# Nanobody changes at a helical surface of a sigma24 factor

The nanobody covered a helical surface near the N-terminus of an RNA polymerase sigma24 factor from Micromonosporaceae. Aromatic and small hydrophobic side chains made up much of this patch, with charged and polar residues alongside them. All structures and binding effects described here came from computation, not from measurement.

Target sequence, possibly a single domain of the protein: MSSEHEQFAAYFAARRDKVRRAAYLLCGDWHFADDLAQMAFVRLAQSWRRVRDRDALDAYVQTTLIRVYIAENRRWFRRRERTTDTVADPVLITVDRDGMADSVGRKLAVLAALRRLPPGQRAVLVARYFGDLSVAATAEALSCSTGTVKSQAARAINTMREYLSPLGMTIEGAIGDEVRDEPVRRV

Starting nanobody: QGQLVESGGGLVQPGGSLRLSCADAGDTSSFTAMAWYRQAPGKERELVARIGFFGIISYADFVKGRFTISRDNAKSTLYLQMNSLKPEDTAMYYCARIDFDFSSFSLRTYWGQGTRVTVSA

Residues are numbered sequentially along each chain, without an antibody numbering scheme. In the starting model, binder F31 in CDR1 lay against target F8, F12, F41 and V42. From CDR2, binder F53, F54 and I56 covered the area around target R20, D34 and Q38. From CDR3, binder F100, F102, F105 and L107 met the target between V42 and R49, with F102 also reaching its first helix. Each variant was made from the best design so far and compared with it.

## F100Y

Changing binder F100 in CDR3 to tyrosine gave a predicted loss. The phenylalanine had rested on target A45 and Q46, whereas the variant could not be placed with confidence. Tyrosine adds only a hydroxyl, so the site may have lacked room or a polar partner for it.

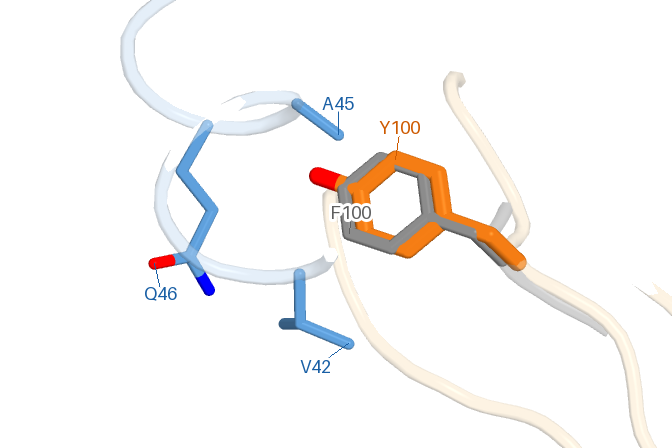
Binder change F100Y beside target V42, A45 and Q46, with the old side chain in gray, the new one in orange and target residues in blue. Each close-up shows one of several predicted models, with close polar atoms joined by dashes; some don't hold up in repeat predictions, and the text doesn't count them.

## S30G + F53H

Pairing S30G in CDR1 with F53H in CDR2 led to a predicted loss. Binder S30 had grazed target A9 and F12, and binder F53 had leaned on target Q38. No reliable binding pose emerged. Glycine may have loosened its loop, or the more polar histidine may have packed less well, but the two effects could not be separated.

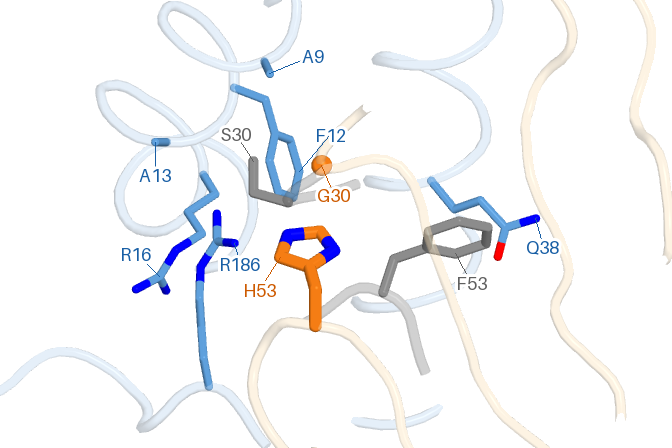
Binder changes S30G + F53H, laid onto the earlier design's pose, near target A9, F12, R16 and Q38.

## F102K

F102K in CDR3 produced a predicted loss. Binder F102 had sat among target E4, H5, F8, A45 and W48, and with lysine the nanobody had no dependable placement. Although lysine could in principle pair with target E4, a flexible, charged chain was probably a poor substitute for a ring among aromatic neighbors.

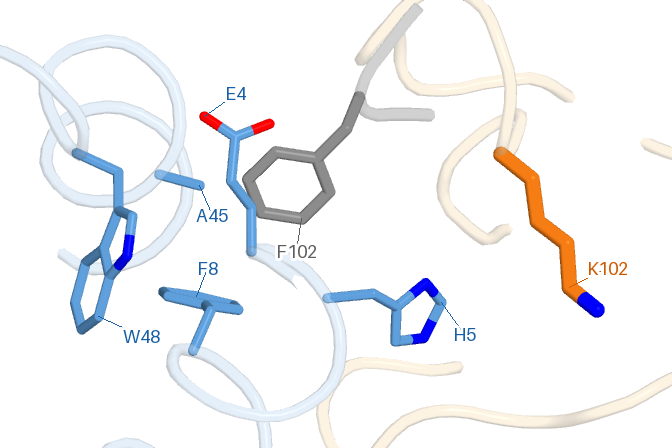
Binder change F102K, laid onto the earlier design's pose, among target E4, H5, F8, A45 and W48.

## S30T + F100W

The variant with S30T in CDR1 and F100W in CDR3 showed a predicted loss. Its position was too uncertain to show what replaced the contacts of binder F100 with target A45 and Q46, or the faint ones of binder S30 with target A9 and F12. Both changes added bulk, and either could have crowded the interface.

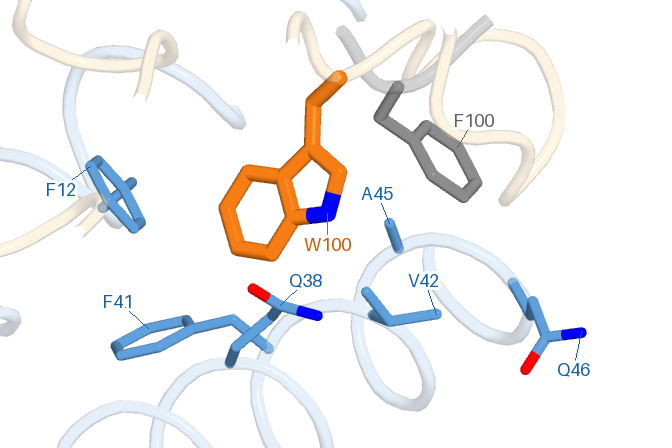
Binder change F100W with target F12, Q38, F41, V42, A45 and Q46.

## S30M + I56D

Combining S30M in CDR1 with I56D in CDR2 brought a predicted loss. Binder I56 had packed against target R20 and D34, while binder S30 had only skimmed the surface. The variant yielded no convincing complex. The new aspartate might have been repelled by target D34, but the longer side chain at binder position 30 could equally have been responsible.

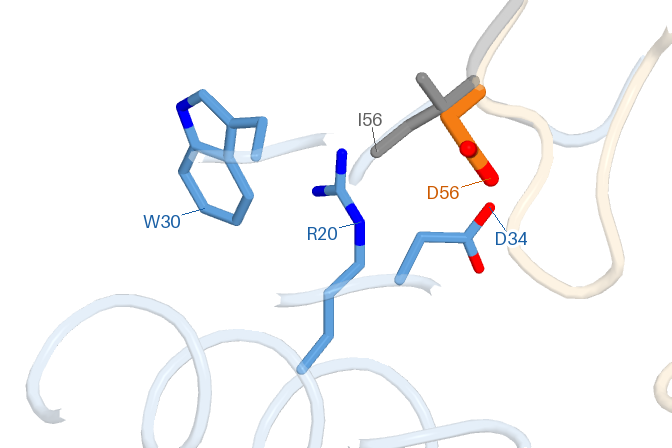
Binder change I56D, laid onto the earlier design's pose, beside target R20, W30 and D34.

## S30I

On its own, S30I in CDR1 caused a predicted loss. The serine had made only glancing contact with target A9 and F12, yet isoleucine left the pose unresolved. This suggested that the position needed a small, polar residue, either for space or for the shape of the loop.

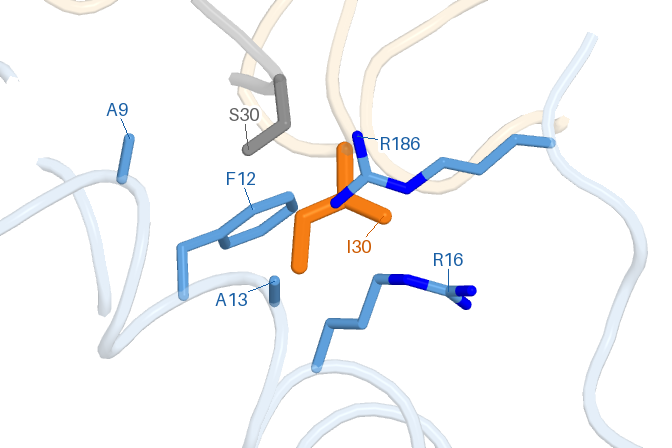
Binder change S30I, laid onto the earlier design's pose, near target A9, F12, A13 and R16.

## Y59K

Y59K in CDR2 left predicted binding essentially unchanged. Neither tyrosine nor lysine kept a steady contact with the target, consistent with a position outside the interface. Elsewhere, a backbone hydrogen bond appeared between binder F54 and target R16, without evident benefit. The starting nanobody remained the best design so far.

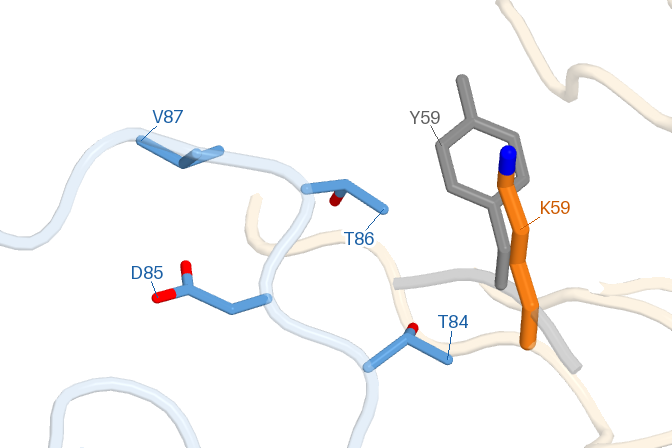
Binder change Y59K with target T84, D85, T86 and V87.

## S29F + I56S

Together, S29F in CDR1 and I56S in CDR2 gave a large predicted gain. Where binder I56 had lain against target R20 and D34, serine formed a hydrogen bond to D34. Binder S29 had brushed target A9, but the new phenylalanine found no lasting contact. A backbone hydrogen bond also formed between binder F54 and target R16, though the same bond had brought no benefit with Y59K.

A small hydroxyl side chain plausibly suited the charged edge of the site better than isoleucine. However, S29F could have acted through loop shape, and neither change was tested alone. Both were carried forward in the new best design so far.

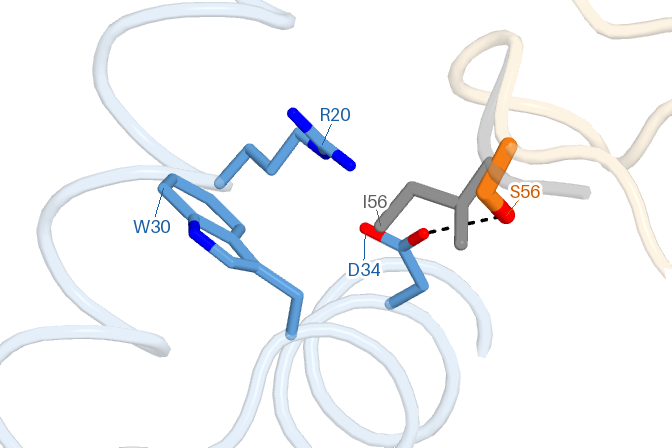
Binder change I56S beside target R20, W30 and D34.

## I57A

Shortening binder I57 in CDR2 to alanine resulted in a large predicted loss. The isoleucine had no consistent contact with the target, yet the variant lacked a trustworthy pose. The contacts did not explain this result. One possibility was that I57 supported the loop carrying binder F54 and S56.

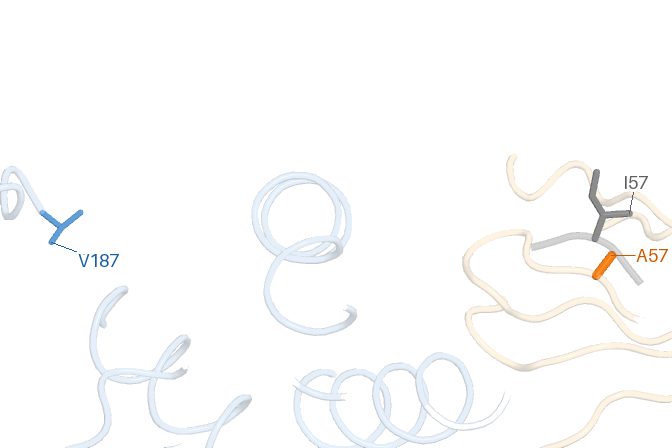
Binder change I57A with target V187.

## I57V + F102M

With I57V in CDR2 and F102M in CDR3, the predicted loss was large. Binder F102 had nestled against target H5, F8, W48 and their neighbors, and the variant could not be reliably positioned. Methionine retained hydrophobic character but gave up the flat ring. Trimming binder I57 might also have contributed, given the result with alanine there.

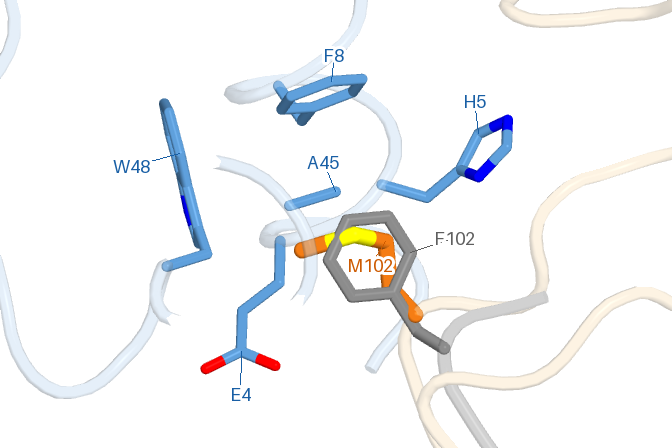
Binder change F102M among target E4, H5, F8, A45 and W48.

## F31I + F54S

F31I in CDR1 plus F54S in CDR2 came out as a large predicted loss. Binder F31 had met the target's cluster of phenylalanines, while binder F54 had touched target F12, R16, R20, D34, A37, Q38 and F41. No clear binding arrangement remained. Removing both rings probably stripped away central packing, although the share due to each was unknown.

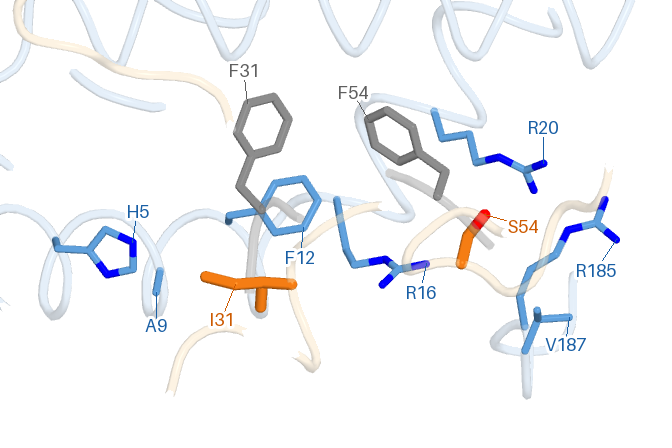
Binder changes F31I + F54S, laid onto the earlier design's pose, near target H5, A9, F12, R16 and R20.

## I57T + F102G

Introducing I57T in CDR2 with F102G in CDR3 gave a large predicted loss. Glycine removed the side chain that had bridged target F8 and W48, and threonine put a polar group at binder position 57, which had made no steady target contact. The pose became uncertain. Lost packing, altered loop shape or both could have accounted for this.

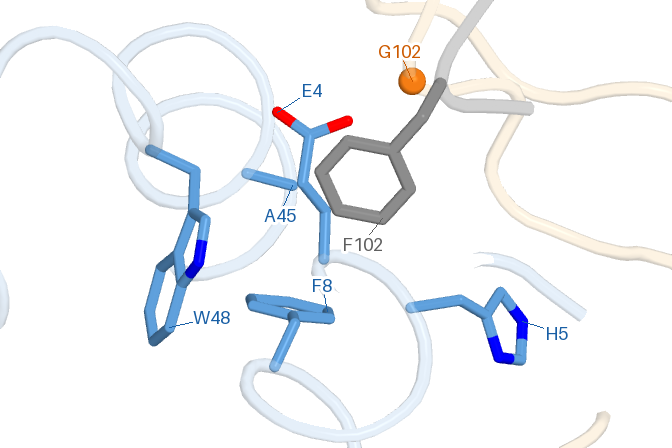
Binder change F102G, laid onto the earlier design's pose, among target E4, H5, F8, A45 and W48.

## S104T + L107I

The CDR3 changes S104T + L107I led to a large predicted loss. Binder L107 had rested on target V42, and binder S104 had no regular partner on the target. The variant gave no dependable complex. Both changes look conservative, but each adds a branch next to the backbone, which may have disturbed the loop or its fit against target V42.

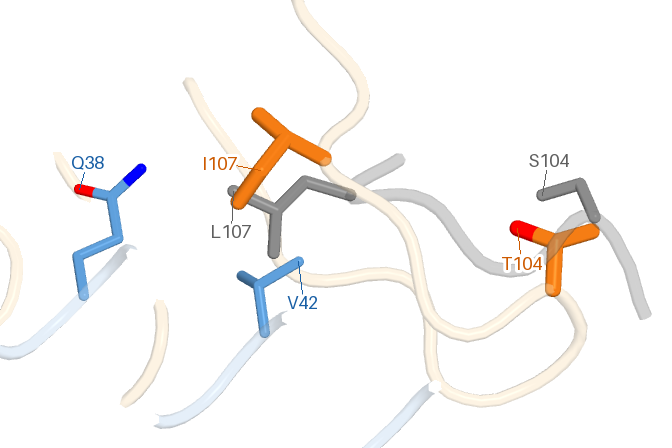
Binder changes S104T + L107I with target Q38 and V42.

## D27T + S30K

In CDR1, D27T + S30K produced a large predicted loss. In the best design so far, binder S30 sat against target A9, while binder D27 had no stable target contact. The variant's placement was unreliable. Lysine may have been too long for the serine's space, though removing the aspartate could also have affected the loop.

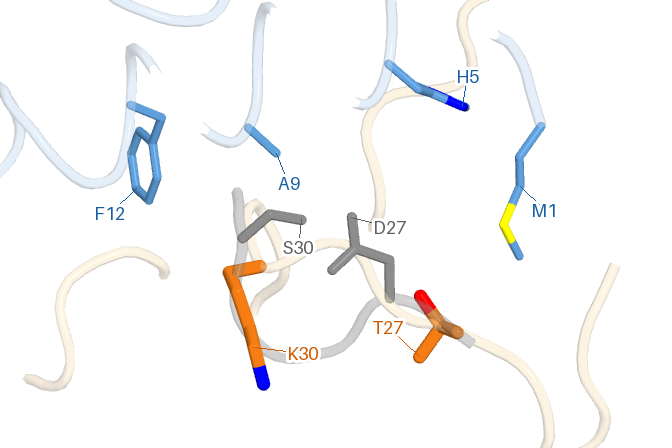
Binder changes D27T + S30K near target M1, H5, A9 and F12.

## S30M

Made alone, S30M in CDR1 brought a large predicted loss. The serine had fitted against target A9, and methionine left no well-defined pose. As with isoleucine, the likely problem was extra bulk or the missing hydroxyl. The earlier predicted loss with S30M + I56D therefore could not be taken as firm evidence against the aspartate.

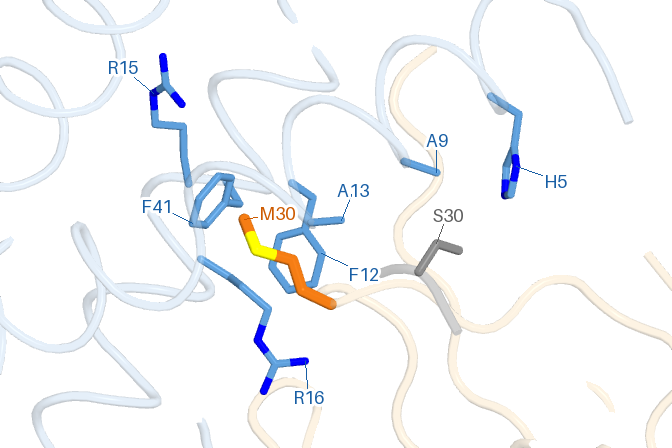
Binder change S30M, laid onto the earlier design's pose, near target A9, F12, A13 and R16.

## F105K

F105K in CDR3 yielded a predicted gain. Binder F105 had packed against target Q46 and R49 and made a backbone hydrogen bond to Q46. Lysine kept that bond without the packing, and the backbone hydrogen bond between binder F54 and target R16 disappeared. These contacts did not explain the gain, although a charged side chain may have been better suited to an exposed edge. The change was carried forward.

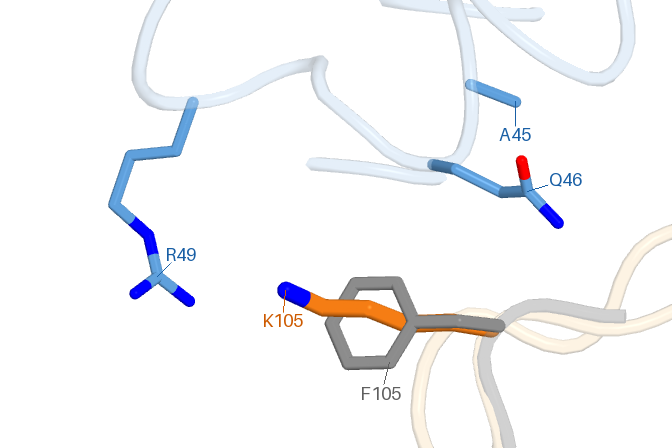
Binder change F105K beside target A45, Q46 and R49.

## F29L + F31H

The CDR1 pair F29L + F31H showed a predicted loss. Binder position 29 had no steady target contact with either side chain. Binder F31 had covered target F8, F12, F41 and V42, whereas histidine met target A9 and F12 in a shifted pose.

Binder S30 and F53 gained backbone hydrogen bonds to target R16, and F53 also reached target F12, but binder F100 came away from target A45 and Q46. The smaller, more polar ring probably anchored the hydrophobic patch less well, though its effect was not isolated.

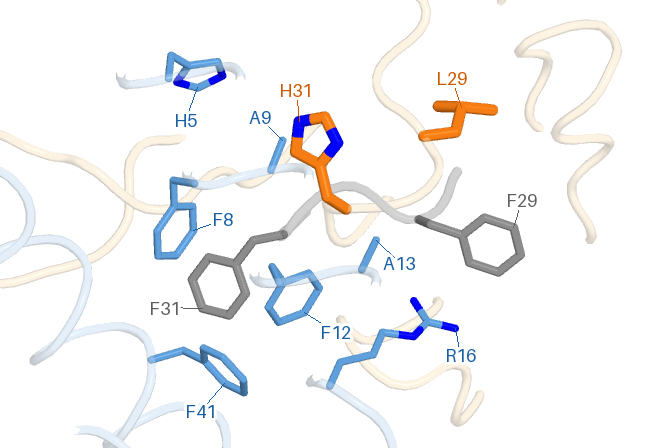
Binder changes F29L + F31H near target F8, A9, F12, R16 and F41.

## F31Q + F54Y

F31Q in CDR1 combined with F54Y in CDR2 caused a large predicted loss. Both binder phenylalanines had pressed on target F12 and F41, and the variant had no credible pose. Glutamine brought a polar amide to an aromatic patch, while tyrosine added a hydroxyl to a closely surrounded ring. Either could have spoiled the fit.

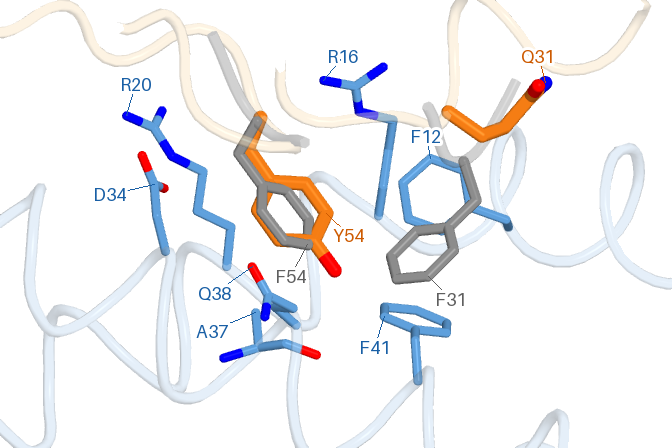
Binder changes F31Q + F54Y with target F12, R16, R20, D34, A37, Q38 and F41.

## S29F + I56S + F105K

The best design overall carried S29F + I56S + F105K. It showed a large predicted gain over the starting nanobody, and its interface was modelled with moderate confidence.

Final nanobody: QGQLVESGGGLVQPGGSLRLSCADAGDTFSFTAMAWYRQAPGKERELVARIGFFGSISYADFVKGRFTISRDNAKSTLYLQMNSLKPEDTAMYYCARIDFDFSSKSLRTYWGQGTRVTVSA

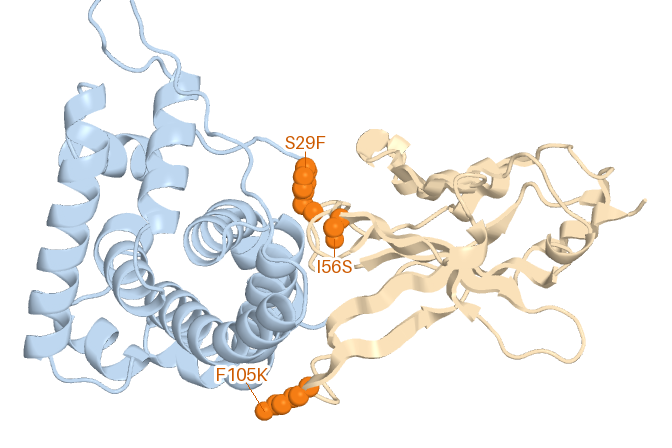
The whole final complex, with the target in pale blue, the binder in pale orange and the side chains changed by S29F + I56S + F105K as orange spheres.

## What the predictions favored

The predictions favored phenylalanines across the core of the interface. Binder F31 and F54 shared the surface around target F12 and F41, binder F53 met target Q38, binder F100 covered target V42, A45 and Q46, and binder F102 lay by target F8 and W48. Binder L107 added aliphatic packing on target V42. Single changes supported keeping binder F100 and F102, while the evidence for the others came from paired changes.

At the edges, the predictions favored polar side chains. Lysine at binder position 105 helped on its own and preserved the backbone hydrogen bond to target Q46. Serine at binder position 56 was favored together with F29, but its hydrogen bond to target D34 was not among the final model's steady contacts, so that explanation remained tentative.

The predictions argued against enlarging binder S30, shortening binder I57, or replacing the core rings with polar or non-aromatic side chains. They also disfavored S104T + L107I, so even a conservative-looking pair of changes in CDR3 called for caution.